Student: The target is an integrase family protein from Alphaproteobacteria. What chemical problem does its binding site pose?

Tutor: It is crowded with arginines, histidines and lysines, interspersed with nonpolar patches and a few aspartates. A binder must make up for the water it strips from those polar groups. We have no experimental affinity data, so every structure and binding outcome here is a prediction.

Student: The target sequence is: MEIRADRSDLPADSGVLKTVKLVDLMIRYRAEVTPKKRGGKIEDSVLAQMLRDPICKLPLSQLGTTDFARYRDRRLACVAPTTLKRQLNPIQHMFEVAKRDWALPITNNPIKALRFSAKMRMRTRRLRPGELHRLLKATRLCRNRAIAQIIQFALATSMRRGEIADMQWKDLDLKRRLLTIPVTKNGHARTIPLSNDAVKALPRRCSIEGRVFSMTGNAIHLSWDRITERAGIDDLRFHDLRHEAISRFFELGLTIPEVATISGHRDATMLLRYAHATSSAVFKKLNRVAA

Our starting minibinder, the initial template, is: MSDLKGYVNTDAKGILSIIVDANAEELLELILKKGKKDVDNIDDDALDVLEFAQFVLEEAFEKGIKNIIYEKKDGKLIIEISLKDYEKLFK

This is the structural model for those sequences.
């Protein structure tokens, strides 16, 4: 075995990594590299935000994947995992530039081992099998049983929590099965048709006047927290019932304009995500053997 | 009209804009927090807009869309994407 006296493949001066801090790399990168990129203005803004984080005060000798994992976890409170992964791409490149072009004795890129999950947030949460049954069962322990009707009404109509809480008998025409939802600060008044399921979810009419449901929006919120806890259901918001209802409308074959009329979205382009997600389900149905 | 929580608009030039009033970064943080349910206290109109904003940002990142605006201006959070790029989010 030959032992080479010129083990120069070792870091030439690892002592520099004790004095050079992450902030020093980032300032140099922002000055020398970022301006040469297309989209450099956006990248520079991202780097400026990171410079405010305590991670930037660390010497390179103390900086590892675990420090970037802590940074990731702090940032995930503010941004989606996929956004953060994109925002860290310049940092990964910065370490390669520092190794290659700045001759720093960096042996490992601490960003390369950092893990991300694109599934950390479920924005289009659907009801899972059995969850509606468990929710309704959990409502039986509530003092105000209107919450069970409110849940079923939300699923049938896609209405917002505040819209349901503010429903008045004067705005409901049971003979024509129409509900008028008055003007809001952020939307136009709309009149929506009520399905059989929506009508079944209404309480018995005892008055021409007053609120349809005997719960405020805040009371619905507080009851929801208790009900989901009793039912053993995690990561389900009351607002997700609106997502579920909209998804069901598209699965029934309603068009974007039809759904927008019911859901009250001012800009129907917001509904494209539901329509595209549903097209995969429709394709599967088209490919099944029909009865 | 002076107290809008947020809105979505697509203009004639094919720009989709998501504009959120007041403390938009705090509201986005609440929406994006993993494992928290505090968002149920947020106004429902704001939830529609903020959840839509989160969807656009996440999918744009996954699809490699580079021309998306995310800026704070005049007390508003503004997110802009061309309708052409927005349509790419569904492919």
């Amino acid at each position: 075995m030959e032992i080479r006296a010129d083990r120069s493949d070792l870091p030439a001066d690892s002592g520099v990594l004790k004095t050079v801090k992450l902030v020093d790399l980032m300032i140099r990168y922002r000055a020398e590299v970022t301006p040469k990129k297309r989209g450099g203005k956006i990248e520079d803004s991202v780097l400026a935000q990171m410079l405010r984080d305590p991670i930037c005060k660390l010497p390179l000798s103390q900086l590892g994947t675990t420090d970037f994992a802590r940074y990731r976890d702090r940032r995930l409170a503010c941004v989606a995992p996929t956004t953060l992964k994109r925002q860290l791409n310049p940092i990964q490149h910065m370490f390669e530039v520092a190794k290659r072009d700045w001759a720093l004795p960096i042996t490992n890129n601490p960003i390369k081992a950092l893990r991300f999950s694109a599934k950390m947030r479920m924005r289009t949460r659907r009801l899972r099998p059995g969850e509606l049954h468990r929710l309704l069962k959990a409502t039986r322990l509530c003092r105000n049983r209107a919450i069970a009707q409110i849940i079923q009404f939300a699923l049938a109509t896609s209405m917002r929590r505040g819209e349901i809480a503010d429903m008045q008998w004067k705005d409901l025409d049971l003979k024509r099965r129409l509900l008028t939802i008055p003007v809001t600060k952020n939307g136009h008044a709309r009149t929506i048709p009520l399905s059989n399921d929506a009508v079944k979810a209404l309480p018995r009419r005892c008055s021409i006047e007053g609120r349809v449901f005997s719960m405020t929006g805040n009371a619905i919120h507080l009851s929801w927290d208790r009900i989901t806890e009793r039912a053993g259901i995690d990561d389900l918001r009351f607002h997700d019932l609106r997502h579920e209802a909209i998804s069901r409308f598209f699965e029934l074959g309603l068009t974007i304009p039809e759904v927008a009329t019911i859901s009250g979205h001012r800009d129907a382009t917001m509904l494209l995500r539901y329509a595209h997600a549903t097209s995969s389900a429709v394709f599967k149905k088209l490919n099944r053997v029909a009865a | 009209m002076s107290d809008l929580k947020g809105y979505v608009n697509t203009d004639a030039k094919g720009i989709l804009s998501i504009i959120v009033d007041a403390n938009a970064e705090e509201l986005l943080e609440l929406i994006l927090k993993k494992g928290k349910k505090d968002v149920d206290n947020i106004d429902d109109d704001a939830l529609d807009v903020l959840e839509f904003a989160q969807f656009v940002l996440e999918e744009a990142f996954e699809k490699g869309i580079k021309n998306i605006i995310y800026e704070k201006k005049d007390g508003k959070l503004i997110i802009e994407i061309s309708l052409k790029d927005y349509e790419k989010l569904f492919k």

What happens with the mutation F61→M, in the binder's second helix?

Tutor: It is predicted to be harmless, with no clear benefit either. F61 rests against target R86, whereas methionine only grazes it, suggesting that this contact matters little in the starting arrangement. The template keeps F61.

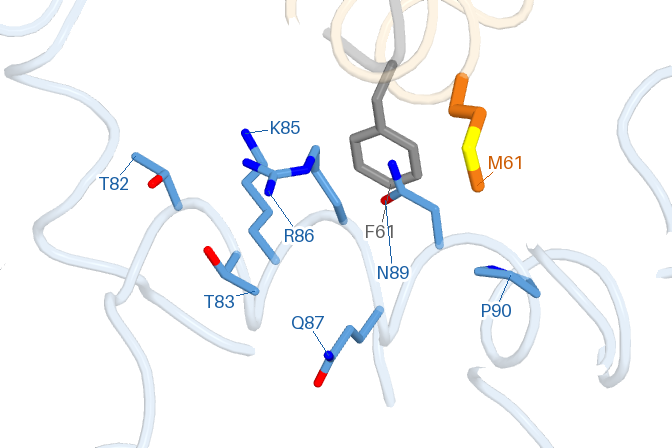
F61→M near target T82, K85 and R86, with the old side chain gray, the new one orange and target residues blue. Throughout, dashed lines are the polar contacts of just the one model drawn; some don't hold up in repeat predictions, and the text doesn't count them.

Student: What about D48→Y, in the same helix?

Tutor: This design is expected to be a far weaker binder. D48 forms salt bridges with target R160 and R242 and a hydrogen bond with H239. With tyrosine, no reliable binding arrangement emerges. A bulky neutral ring probably cannot replace a compact carboxylate among these basic groups. D48 stays.

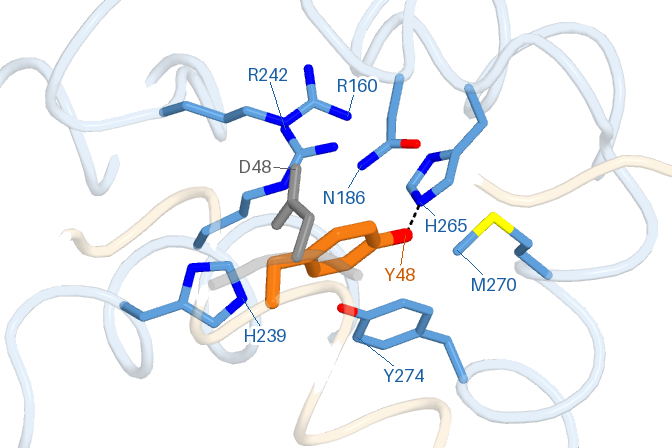
D48→Y with target R160, H239 and R242.

Student: And D44→Y, a turn earlier?

Tutor: It is predicted to impair binding severely, so we keep D44. The aspartate nestles against target R160 and R161 and hydrogen-bonds to the R161 backbone. The tyrosine design cannot be placed with confidence, perhaps because reaching that backbone takes a short polar side chain.

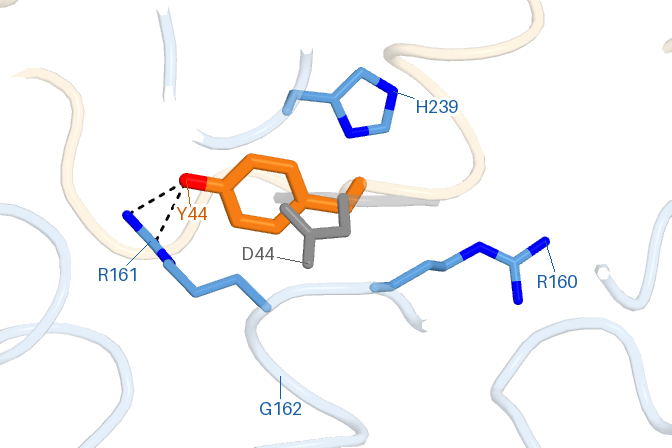
D44→Y with target R160, R161 and H239.

Student: How does L32→W in the first helix fare, together with Y70→E in the third strand?

Tutor: The pair is expected to enhance affinity and becomes the template. L32 lies against target R121, while W32 meets P81 and A118. Y70 has no lasting partner, but E70 forms a salt bridge with target R86. The binder also repositions, bringing its L57 to target R86, its K72 to I42 and its E80 to R38. The added acid suits this basic surface, though we cannot divide the credit between the mutations.

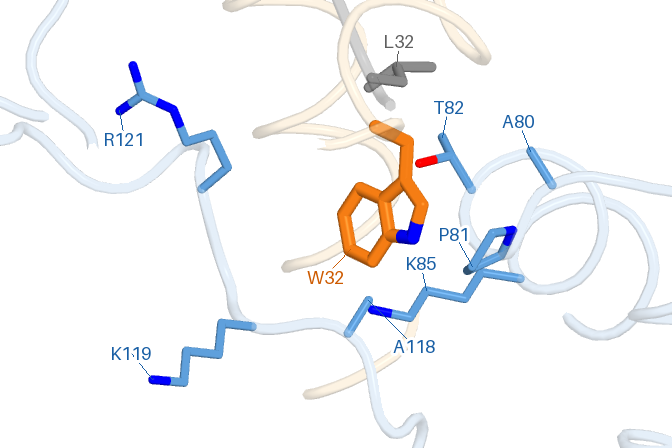
L32→W with target P81, A118 and R121.

Student: Suppose we combine E25→Q in the first helix with D48→N.

Tutor: That is predicted to be very harmful, and the template stands. E25 pairs with target R86, and D48 with R160 and R242. The amides keep roughly the same shapes without the charge, and the design has no dependable placement. Charge therefore seems important, as with the tyrosine at 48, but either mutation could be responsible here.

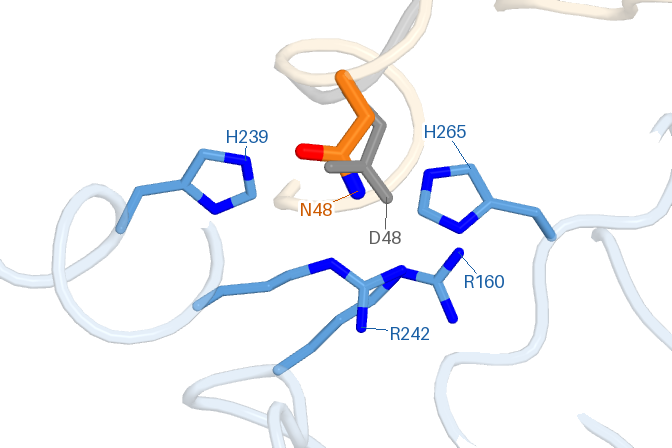
D48→N laid onto the earlier design's pose, with target R160, H239 and R242.

Student: What does A24→M do in the first helix?

Tutor: It is predicted to improve binding, and we carry it forward. Neither residue makes sustained contact with the target. Elsewhere, binder E29 gains a hydrogen bond to the backbone of target A80, and binder W32 and Q54 settle against T82, while binder D40 and N41 lose hydrogen bonds to H221. The effect may be indirect, since the contacts offer no clear explanation.

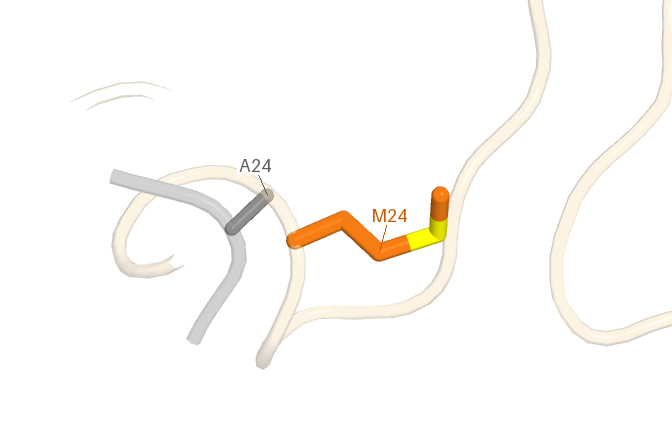
A24→M, with no target residue close enough to draw.

Student: What if we restore leucine with W32→L?

Tutor: This design is predicted to bind more tightly and becomes the template. W32 leans on target T82, whereas leucine just brushes A80, T82, T83 and R121. Binder Q54 and E58 lose their hold on T82, but binder F61 now meets T82 and A118, and binder K33 meets V79. The smaller residue may let its neighbors fit better. So tryptophan is dispensable in this setting, while E70 remains.

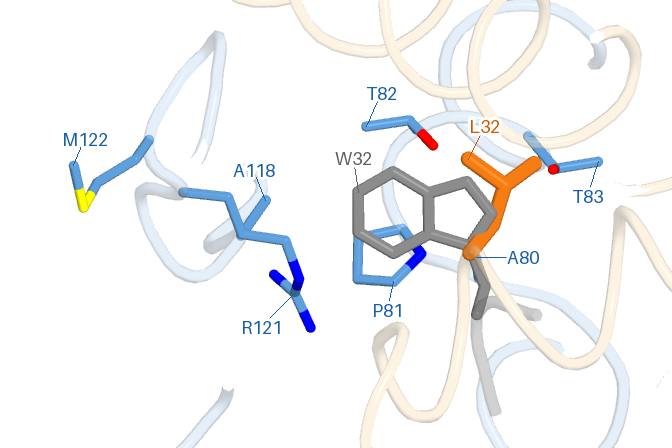
W32→L with target A80, T82, T83 and R121.

Student: How about L32→H with K72→E, in the third strand?

Tutor: Together they are expected to reduce affinity sharply, so neither is kept. H32 goes beyond leucine's light touch, lying against target A80 and hydrogen-bonding to T83. However, E72 loses the lysine's contact with target I42. The binder moves, its E29 leaves target V79 and A80, and its K33 loses a hydrogen bond to the A77 backbone. A new hydrogen bond need not mean a better interface overall.

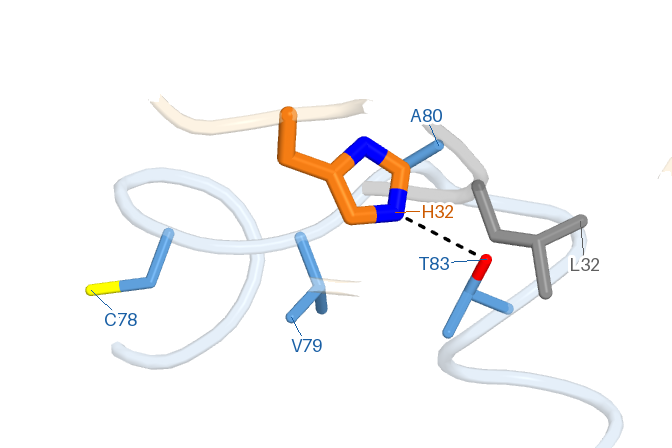
L32→H, with the old binder laid onto the new pose, near target V79, A80 and T83.

Student: And K72→G alone?

Tutor: It is predicted to bind far more weakly, and K72 stays. Glycine cannot reach target I42, the binder again moves, and its E29 loses target V79, A80 and T83. Both replacements at 72 give up the I42 contact, so lysine's long hydrocarbon stem may help position the binder. Glycine could also loosen the strand.

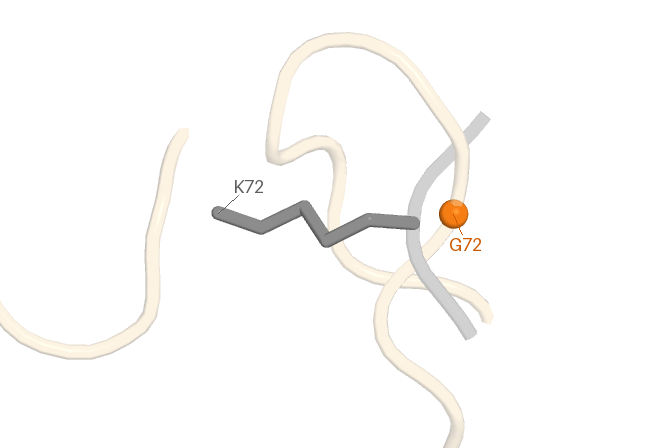
K72→G, with the old binder laid onto the new pose and no target residue close enough to draw.

Student: What comes of K34→M, in the first helix?

Tutor: It is expected to be a weaker binder, so the template is unchanged. K34 only skims target R121, while M34 lies against I42 and V46 in a rearranged complex. Binder E25 gains a salt bridge with target R38, but binder E29 loses V79, A80 and T83. The new nonpolar contact apparently favors a less useful arrangement.

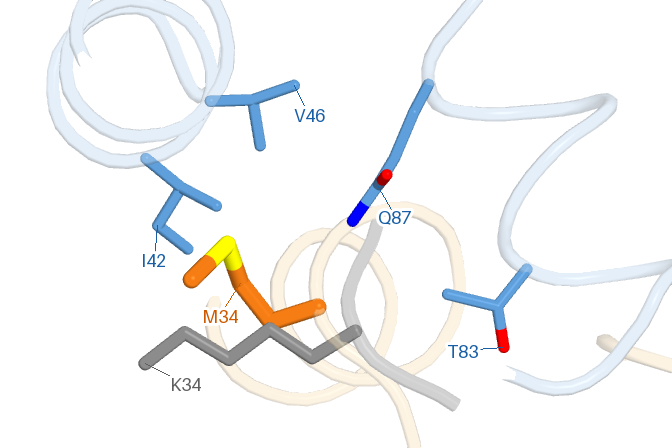
K34→M, with the old binder laid onto the new pose, near target I42, V46 and Q87.

Student: What about K36→F in a loop, plus Y86→F in the third helix?

Tutor: The combination is predicted to be helpful and becomes the template. K36 sits against target R237, which F36 hardly reaches. F86 still contacts target L272, but loses tyrosine's contact with T269, including a hydrogen bond to its backbone. Meanwhile, binder D40 and D44 gain hydrogen bonds to target H221 and H239, respectively. Removing a positive charge beside an arginine may help, though neither mutation is tested alone.

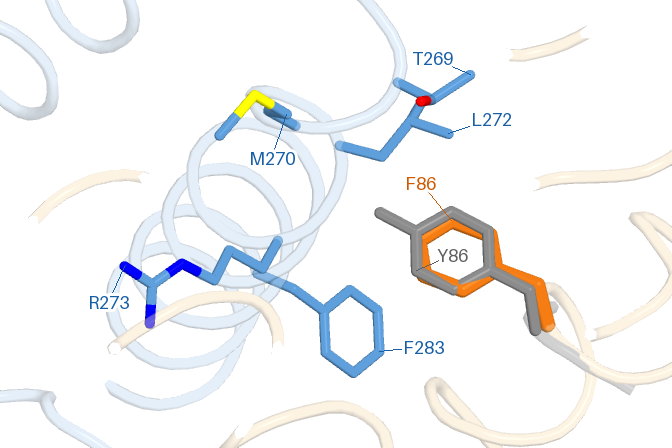
Y86→F with target T269, L272 and R273.

Student: And K13→N with F36→G, both in loops?

Tutor: They are predicted to impair binding greatly, and we keep the template. Position 13 has no regular target partner either way, and glycine gives up only a faint contact with target R237. Binder T10, D40 and Q54 lose contacts with target T269, H221 and R121, respectively. The mutated residues' own contacts hardly explain so large a drop, though altered loop shape might.

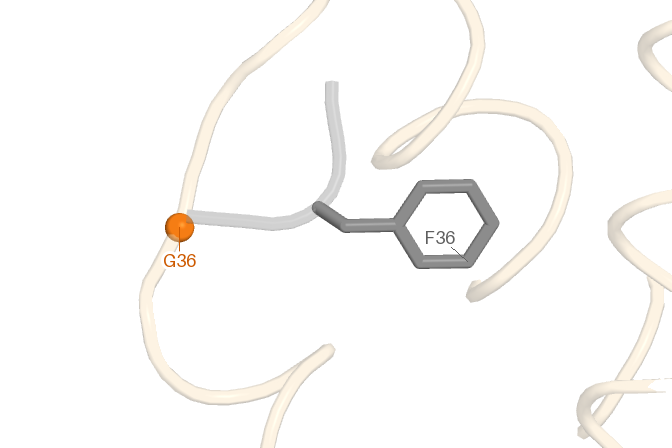
F36→G, with the old binder laid onto the new pose and no target residue close enough to draw.

Student: How does E29→A in the first helix do, with E71→T in the third strand?

Tutor: This design is predicted to bind more weakly and is set aside. E29 lies against target V79 and T83, hydrogen-bonding to T83 and the A80 backbone, and alanine loses all of this. E71 forms a salt bridge with target R38, whereas threonine merely grazes R38, G39 and I42. Either loss could account for the result.

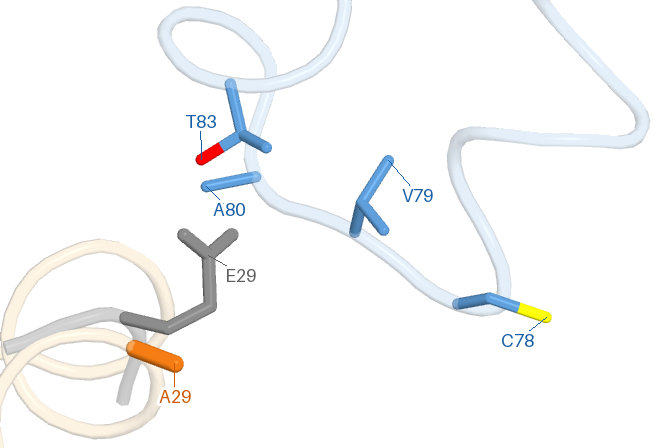
E29→A with target V79, A80 and T83.

Student: What about I69→K, in that same strand?

Tutor: It is expected to reduce affinity, so I69 stays. Isoleucine rests on target R38, while lysine finds no lasting partner. Binder E29, Q54 and E62 also lose contacts with target V79, R121 and M120, respectively. An arginine's stem can accept a nonpolar neighbor, but its charge probably repels lysine.

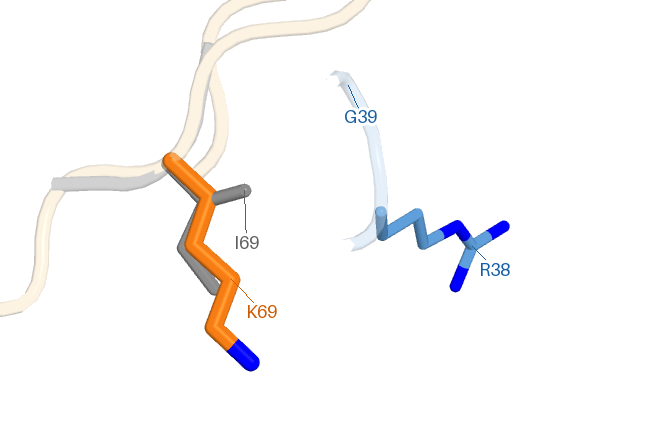
I69→K with target R38 and G39.

Student: Suppose we pair L32→K with F90→Y, in the third helix.

Tutor: That is expected to be a much weaker binder, and the template stands. Y90 keeps phenylalanine's contacts with target L272, R273 and H276. K32 trades leucine's light contacts for a position near the positive charge of target R86, and binder E29 loses V79 and A80. Repulsion is the likelier cause, although the pair does not isolate it.

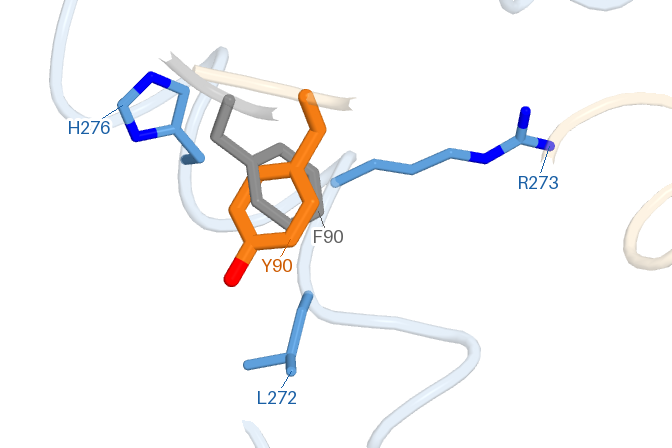
F90→Y with target L272, R273 and H276.

Student: What does I31→L do, in the first helix?

Tutor: It is predicted to leave binding about the same, so we retain I31. Its marginal contact with target R121 disappears, while binder F52 gains target T269 and binder E58 gains M120. This peripheral position seems to accept either similar side chain.

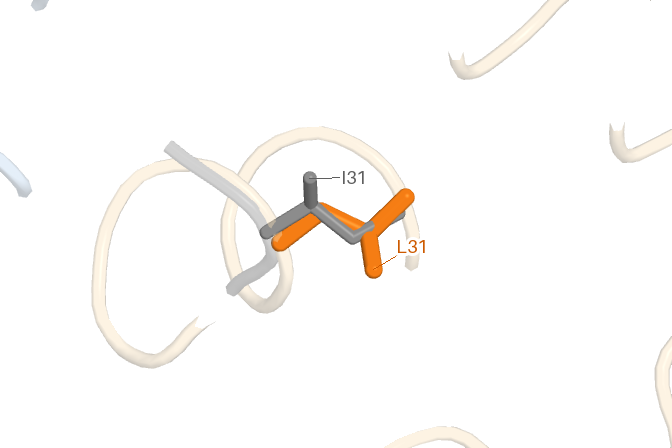
I31→L, with no target residue close enough to draw.

Student: And E29→F?

Tutor: It is predicted to be harmful, and E29 stays. Phenylalanine lies against target C78, V79 and A80, but cannot make glutamate's hydrogen bonds to T83 and the A80 backbone. Binder K33 also loses target A80. Since the alanine design lacks those bonds too, they probably matter more than added nonpolar surface.

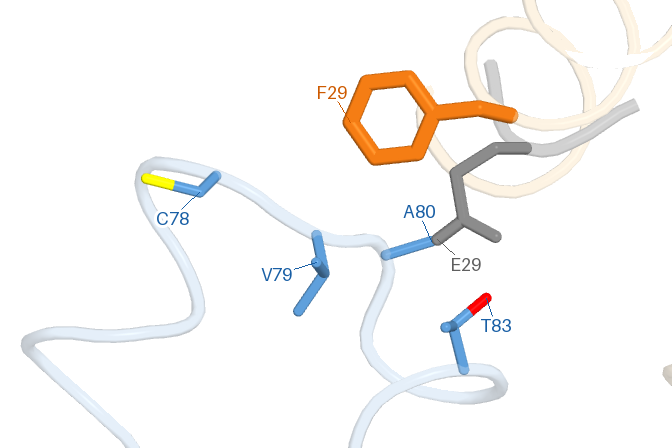
E29→F with target C78, V79, A80 and T83.

Student: Which design is best overall?

Tutor: The template carrying A24→M, K36→F, Y70→E and Y86→F, with leucine restored at 32. It is predicted to bind far more tightly than the starting design, and its modelled interface is confident.

Its sequence is: MSDLKGYVNTDAKGILSIIVDANMEELLELILKKGFKDVDNIDDDALDVLEFAQFVLEEAFEKGIKNIIEEKKDGKLIIEISLKDFEKLFK

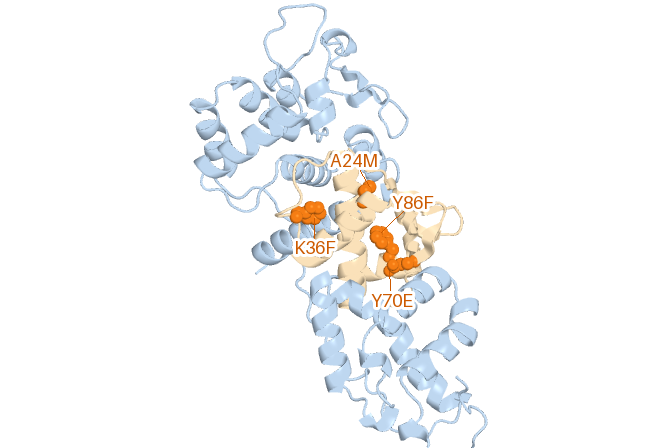
The whole final complex, with the target pale blue, the binder pale orange and side chains that differ from the start as orange spheres.

Student: So what does this target want from a binder?

Tutor: The predictions favor acids aimed at its basic core: binder D48 at target R160 and R242, and binder D44 at the R161 backbone and H239. Binder D45 and E51 add salt bridges, though neither is tested by mutation. Along the third strand, they favor binder E70 facing target R86, and E71 and nonpolar I69 facing R38, with the long K72 reaching target I42. At binder position 29, they favor a hydrogen-bonding glutamate for target A80 and T83.

Nonpolar contacts complete the modelled interface, with binder F61 against target F116 and A118, and binder F86 and F90 against L272. Methionine at binder position 24 is favored without a direct contact, as is leucine over tryptophan at 32.

The predictions argue against bulky or neutral replacements for the core aspartates, new lysines beside target arginines, glycine at 72 and possibly 36, and new contacts that come at the cost of binder E29's hydrogen bonds.